The target is dihydroneopterin aldolase.

Target sequence: MDIVYIRGLMIETTIGIHDWEKKIRRPVILDIEMASDIARAAATDRIEEALDYNAVTKRLTQEVSANRFELVETLAERCAAILRDEHGVPWVRLSLNKPGAVGEGVDVGVVIERGTKPD

Starting minibinder sequence: GSSSSSSSNLSKKEQEAIIEFIKNIFDGAMDMKKDGEEELEKEATEGLKRQLRYYKDYISQEDLRKYLKNRPEEYGDEIVEEFLDFFDKVVSQ

A model of the two together, with the target as the first chain:
């Protein structure tokens, strides 16, 4: 299975269940793996045949930065839905990290997997 | 046991985002104090401490001072020095 990936995508948003968190913006970090037919794209060397990771990055940044969230689960589901529904990604694995959310030097987050892996 | 140096590989853009984040928490705590929201301010201050400890190897006092001083209408010199003393206490200990 071929994968197009985005690693270390940092987006500012408002996220958290605590009242003080709702009044500030903070970075979250996305690592994304998306199934894509790389051979098909390579056969034509045309962006129309490829997963456009620039468009994906722009769209996710716009969505996440323009909204507020309480749960990392909600943010992650929203991003996965955009990838599958708007960008036609058949399978995605998405890691969302909220750095420093729990204790000194501790990262917490979620990893979700959505869609059907092409064989 | 790797004390990973991946923490030292931030781009300039990422460093600026982290500084903006820290500034946003500081601003929020200042607003909470001004509004008389003492318990909320305490919670935000603890959040700020966690972030400073997490990012201590990514930002310097000089970078933070420069960023804060670009906003003199929000921060008088006393407030800037108070925050920088706070920063030093949190990250040096």
């Amino acid at each position: 299975m071929d994968i197009v990936y985005i690693r270390g995508l940092m987006i500012e948003t408002t996220i958290g269940i605590h009242d003080w968190e709702k009044k500030i913006r903070r970075p979250v970090i996305l690592d994304i793996e998306m199934a894509s037919d790389i051979a098909r794209a390579a056969a034509t060397d045309r962006i129309e045949e490829a997963l456009d990771y620039n468009a994906v990055t722009k769209r996710l940044t716009q969505e996440v930065s323009a909204n507020r969230f309480e749960l990392v689960e909600t943010l992650a589901e929203r991003c996965a839905a955009i990838l599958r529904d708007e960008h036609g990604v058949p399978w995605v694995r998405l890691s969302l990290n909220k750095p420093g959310a729990v204790g000194e030097g501790v990262d917490v987050g979620v990893v979700i997997e959505r869609g059907t892996k092409p064989d | 046991g790797s004390s990973s140096s991946s923490s030292s590989n931030l781009s300039k853009k990422e460093q600026e985002a982290i500084i903006e984040f820290i500034k946003n928490i500081f601003d929020g705590a200042m607003d909470m104090k001004k509004d008389g929201e003492e318990e909320l301010e305490k919670e935000a201050t603890e959040g700020l401490k966690r972030q400073l400890r997490y990012y201590k190897d990514y930002i310097s006092q000089e970078d933070l001072r420069k960023y804060l001083k670009n906003r003199p209408e929000e921060y008088g010199d006393e407030i800037v020095e108070e925050f920088l003393d706070f920063f030093d206490k949190v990250v040096s200990q």

All structures and changes in binding described here were predicted by computation, not measured.

The first step put alanine in place of the binder's Glu43, asparagine in place of Gly47 and phenylalanine in place of Tyr54, all in helix 2. This variant's predicted binding fell far short of the starting design's. Glu43 had rested on the target's Trp20, which Gly47 only grazed, while Tyr54 had covered a target loop and hydrogen-bonded to its Asp107. Phenylalanine cannot make that bond, but without a reliable model of the complex, no single mutation could be blamed.

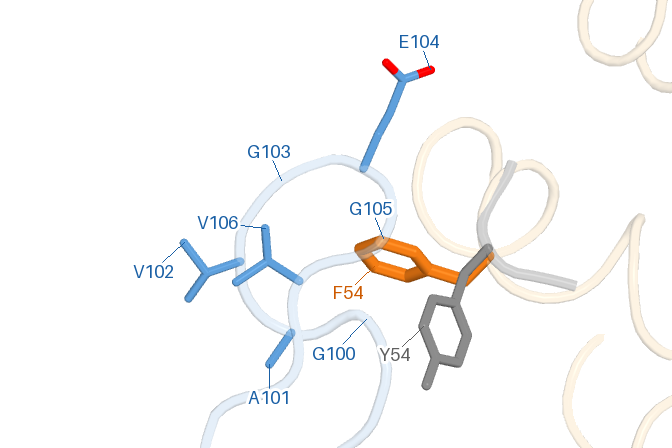
Phenylalanine in place of Tyr54, overlaid on the earlier pose near target Gly100 to Val106, with the old side chain gray, the new one orange and the target blue. Here and below, any dashes link polar atoms that lie close in one sampled model; the text goes by what most predictions agree on, which may be fewer bonds.

The next step put glutamine in place of Glu43 and isoleucine in place of Tyr54. The modelled interaction gained strength over the starting design, making this the running best. Gln43 stayed on the target's Trp20, now uncharged. Ile54 lay against target Gly100 and Gly103 without the bond to Asp107, which was evidently dispensable. Helix 1 also gained contacts: Ala17 met the target's Met10 and Asn24 bonded to the backbone of its Arg25, although the binder's Glu20 now sat near the like-charged target Glu12.

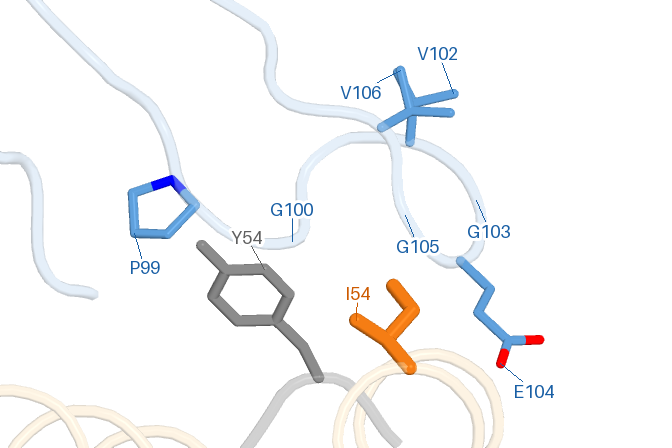
Isoleucine in place of Tyr54, beside target Pro99, Gly100 and Gly103.

Valine then went in place of both Ala17 and Ile25, with arginine in place of Gln43. Predicted affinity stood far below that of the running best. Ala17 had packed against the target's Met10, and the other two against its Trp20. A branched side chain may have crowded position 17, and a shorter one left a gap at 25, but the complex was too uncertain to tell.

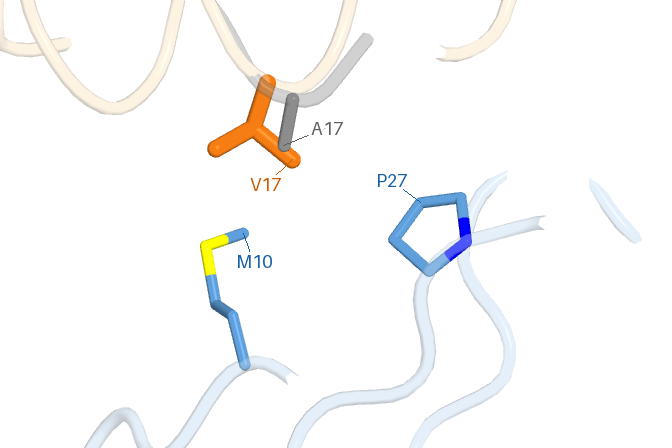
Valine in place of Ala17, overlaid on the earlier pose by target Met10 and Pro27.

Another step combined valine in place of Ile25, leucine in place of Gln43 and arginine in place of Ala44. Computed binding was far lower, and no dependable pose emerged. All three original residues had touched the target's Trp20. A long, charged arginine could be hard to accommodate where only a methyl group had sat, though its effect was not isolated.

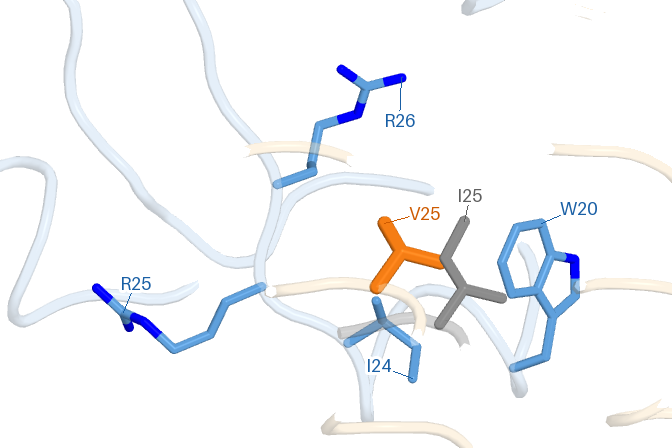
Valine in place of Ile25, overlaid on the earlier pose near target Trp20 and Ile24.

With methionine in place of Ile25 and alanine in place of Arg50, the variant underperformed the running best in predicted binding. Met25 still reached the target's Trp20, but Ala50 lost the arginine's glancing contacts with Trp20 and Val102. Hydrogen bonds from the binder's Asn24 to target Glu12 and from its Tyr55 to the backbone of target Gly100 also disappeared, suggesting that the binder had settled differently.

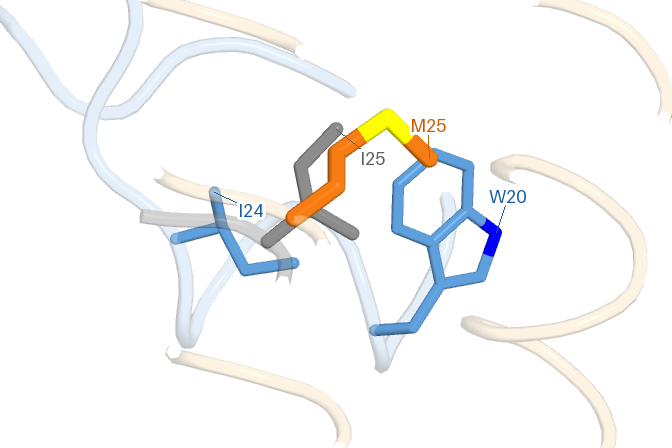
Methionine in place of Ile25, beside target Trp20 and Ile24.

Next came tryptophan in place of Glu14 and asparagine in place of Gln51. The modelled interaction kept about the strength of the running best, and neither mutation was retained. Trp14 lay on the target's Met10 as glutamate had. The shorter Asn51 still touched target Gly100 but no longer bonded to its backbone, and the binder's Phe21 slipped off target Ile24. Either these losses mattered little or the larger ring offset them.

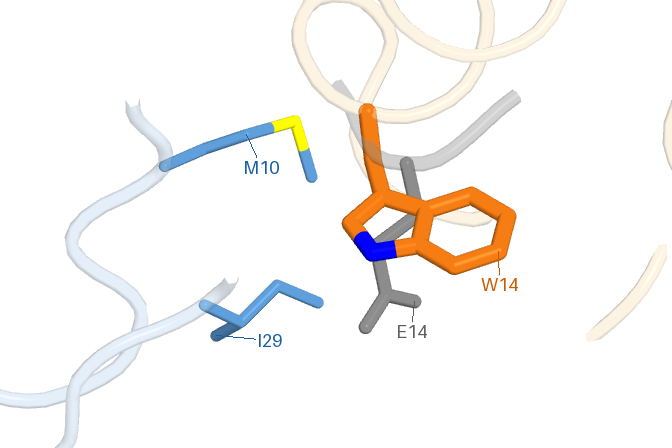
Tryptophan in place of Glu14, near target Met10 and Ile29.

The following step placed glutamine in place of Glu14, leucine in place of Glu20 and alanine in place of Gly47. Predicted affinity rose above that of the running best, and all three were carried forward. Gln14 packed on the target's Ile29 and hydrogen-bonded to its Asn97 and Asp107; a neutral amide can donate a bond to an aspartate that glutamate would repel. Leu20 removed the like-charge pairing with target Glu12 and packed against that residue and Pro27. Ala47 met the target's Trp20 more fully than glycine had. The binder's Lys13 also gained target Gly8 and Ile29, and its Ala17 gained Pro99, though Tyr55 lost its bond to Gly100. Any of the three mutations could have contributed.

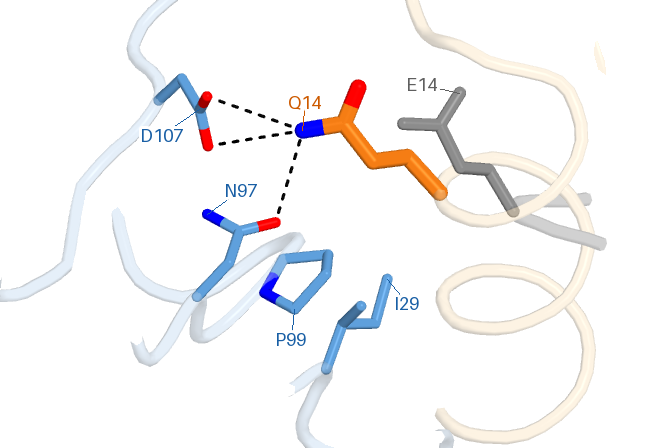
Glutamine in place of Glu14, with the old binder overlaid on the new pose, near target Ile29, Asn97 and Asp107.

For tryptophan in place of Gln14, arginine in place of Leu20 and serine in place of Ala44, predicted binding was lower. Trp14 lay on the target's Pro99, giving up the bonds to Asn97 and Asp107, and the binder's Lys13 left target Ile29. Arg20 formed a salt bridge with target Glu12 and Ser44 touched target Trp20, but these gains apparently did not make up the loss.

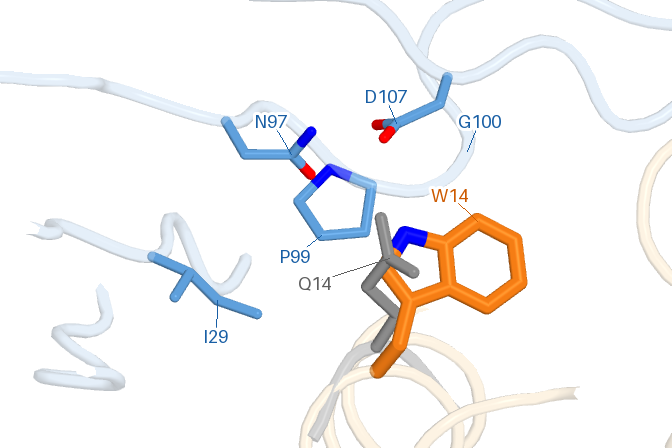
Tryptophan in place of Gln14, near target Asn97, Pro99 and Asp107.

Alanine in place of Leu40 was then paired with methionine in place of Gln43. The variant's computed binding trailed that of the running best. Leu40 had spanned Asp19, Trp20 and Lys23 on a target helix, whereas alanine only brushed Lys23. Since Met43 kept the contact with Trp20, the missing bulk at position 40 was the likelier cause.

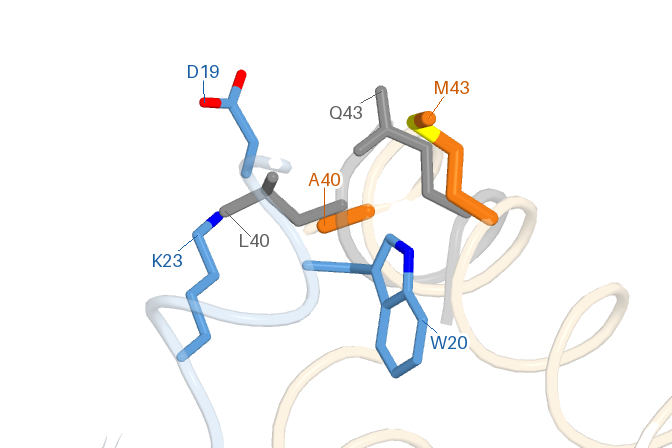
Alanine in place of Leu40 and methionine in place of Gln43, against target Asp19, Trp20 and Lys23.

At the same positions, the next step put serine in place of Leu40 and leucine in place of Gln43. The modelled interaction lost a great deal of strength against the running best. Leu43 remained on the target's Trp20, while Ser40 traded the leucine's broad packing for a hydrogen bond to target Lys23. An exposed bond competes with water and was probably a poor substitute for burying nonpolar surface.

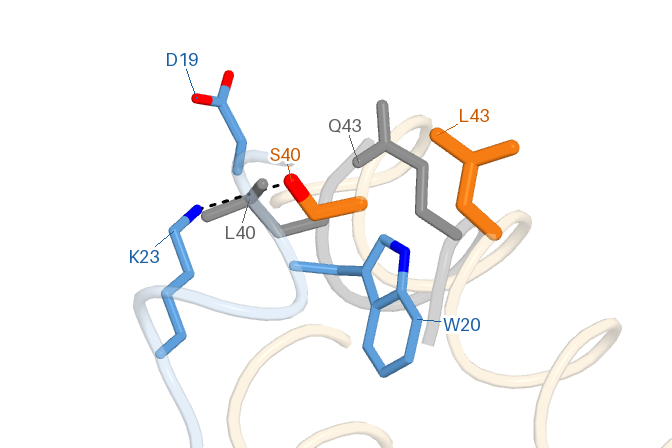
Serine in place of Leu40 and leucine in place of Gln43, against target Asp19, Trp20 and Lys23.

After lysine in place of Ala17 and alanine in place of Ile25, expected affinity stood far below that of the running best, and the binder could not be placed reliably. Ala17 had nestled against the target's Pro27 and Pro99, a nonpolar spot that seemed ill suited to a long, charged chain. Alanine at 25 also removed most of a side chain that had packed on target Trp20.

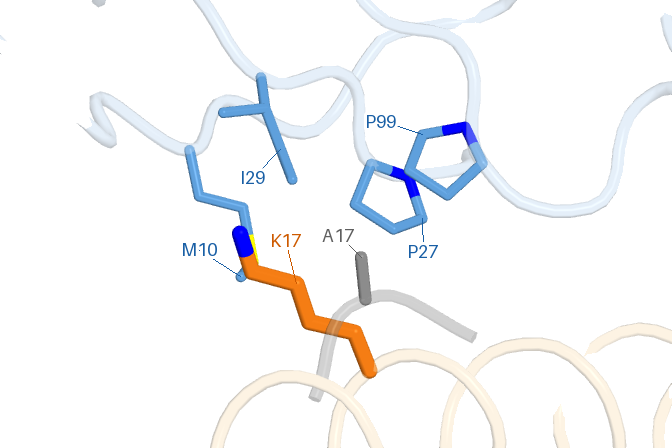
Lysine in place of Ala17, overlaid on the earlier pose near target Met10, Pro27 and Pro99.

With valine in place of Lys13 and tryptophan in place of Ala44, predicted binding was much lower, again without a trustworthy pose. Lys13 had stretched across the target's Gly8, Met10 and Ile29, a reach that valine lacks. Ala44 had only just touched target Trp20, but that need not mean there was room for a second indole ring.

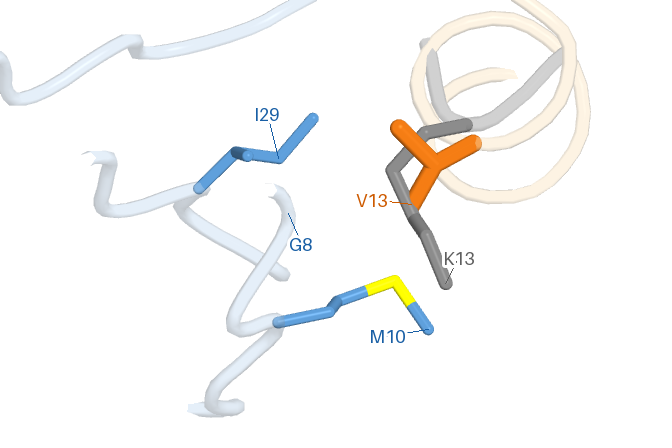
Valine in place of Lys13, near target Gly8, Met10 and Ile29.

The next step introduced tyrosine in place of Leu20, asparagine in place of Gly28 and glycine in place of Gln51. The variant greatly underperformed the running best in predicted binding. Leu20 had packed on the target's Glu12 and Pro27, Gly28 had skimmed its Ile24, and Gln51 had bonded to its Gly100. Crowding at the first two sites or a loosened helix at the third was plausible, but the uncertain model could not distinguish them.

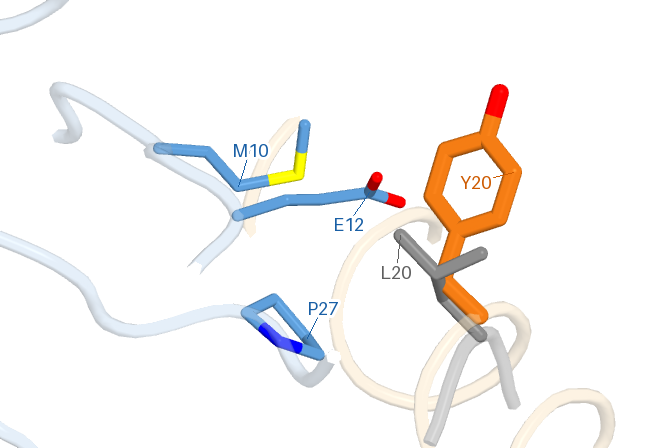
Tyrosine in place of Leu20, near target Met10, Glu12 and Pro27.

With alanine in place of Ser8 and leucine in place of Met32, the computed interaction roughly held its strength, and the running best stayed. Position 8, in a binder loop, made no lasting contact either way. Leu32 kept the target's Lys23 but lost its Trp20. The binder's Glu37 also lost its salt bridge to Lys23, and its Phe21 left target Ile24. The contacts did not explain why this cost so little.

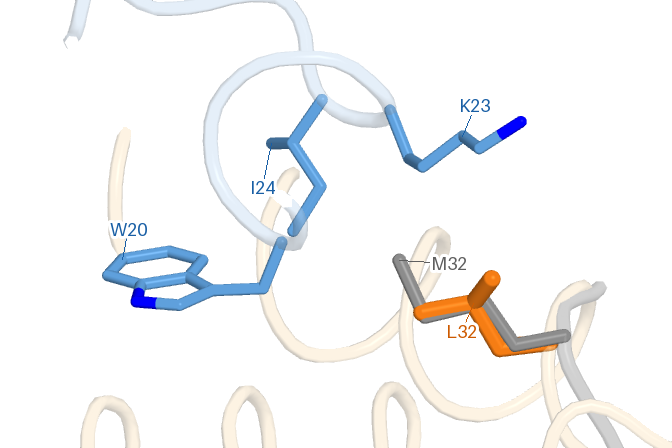
Leucine in place of Met32, near target Trp20, Lys23 and Ile24.

Leucine then went in place of both Gln51 and Val91. Predicted affinity stood above that of the running best, and both mutations were kept. Leu51 packed on the target's Gly100 without the glutamine's backbone bond, which the asparagine variant had already suggested was expendable. Glycine leaves a flat surface that a nonpolar side chain can cover closely. Position 91, in helix 4, had no steady contact with the target, so any contribution from it was presumably indirect.

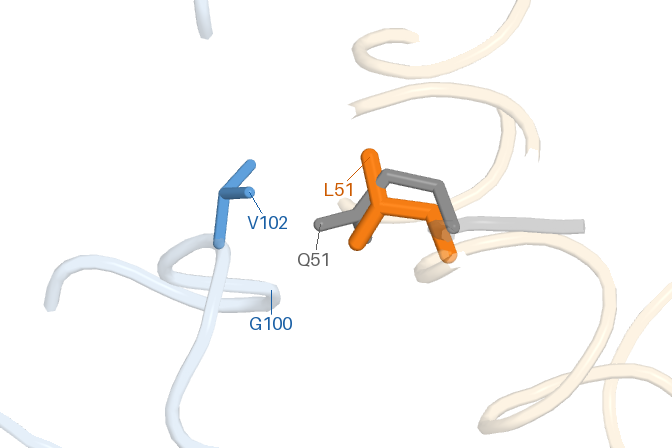
Leucine in place of Gln51, beside target Gly100 and Val102.

For glutamine in place of Leu20, tyrosine in place of Phe21 and leucine in place of Ile25, modelled binding was far lower. Gln20 left the target's Pro27 and scarcely reached its Glu12, while the binder's Lys13 came off target Met10 and Ile29. Tyr21 and Leu25 kept their predecessors' contacts and both added target Ile24, so the damage seemed to lie where helix 1 crossed the target's strands.

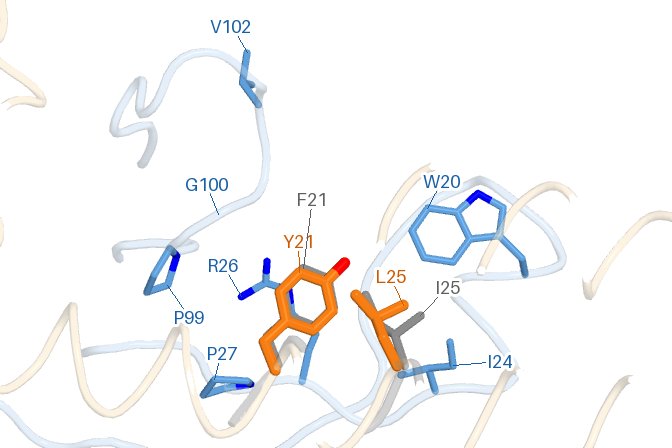
Tyrosine in place of Phe21 and leucine in place of Ile25, near target Trp20, Ile24, Arg26 and Pro27.

Another step put arginine in place of Lys13 and lysine in place of Phe21. Predicted binding fell far behind that of the running best. Arg13 stayed on the target's Met10 and Ile29 and bonded to the backbone of its Gly8. Lys21 still packed on target Arg26 and Pro27 and bonded to the Gly100 backbone, but it set a positive charge beside Arg26 where an aromatic ring had been. That repulsion and the missing ring probably outweighed the new bonds and the small packing gains at the binder's Glu37 and Ala44.

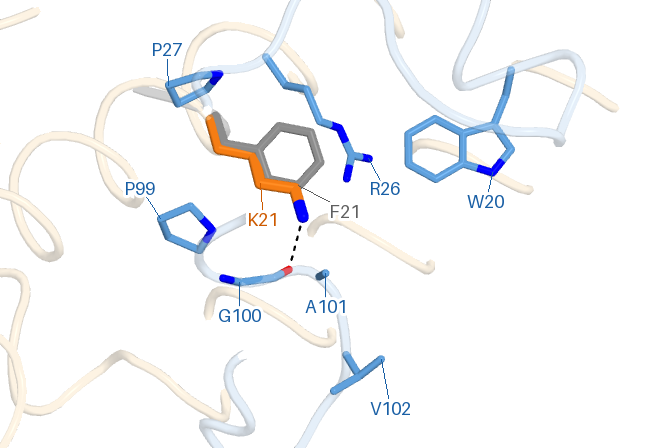
Lysine in place of Phe21, near target Arg26, Pro27 and Gly100.

The best design overall carried Gln14, Leu20, Gln43, Ala47, Leu51, Ile54 and Leu91. It was predicted to bind far better than the starting design, with a confidently modelled interface.

Final sequence: GSSSSSSSNLSKKQQEAIILFIKNIFDGAMDMKKDGEEELEKQATEALKRLLRIYKDYISQEDLRKYLKNRPEEYGDEIVEEFLDFFDKVLSQ

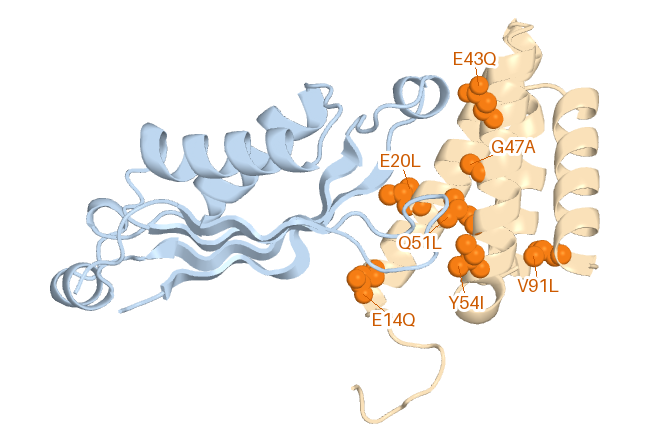
The final complex, with the target pale blue, the binder pale orange and the side chains that differ from the start as orange spheres.

Although the mutations always came in groups, the predictions favored a consistent pattern. Along the target's strands, they favored a long side chain at binder position 13, a neutral amide at 14 for target Asn97 and Asp107, a small alanine at 17, leucine at 20 and phenylalanine at 21, with Asn24 bonding to target Glu12 and the Arg25 backbone. Around the target's Trp20 and Lys23, they favored mostly nonpolar packing from the binder's Ile25, Met32, Leu40 and Ala47, with a neutral Gln43 alongside. Over the target's Pro99 and Gly100, the binder's Ile18, Leu51 and Tyr55 supplied nonpolar cover. The predictions argued against like charges beside target Glu12 or Arg26, enlarging binder positions 17 or 44, replacing Ile25, and shrinking Leu40, even in exchange for a hydrogen bond.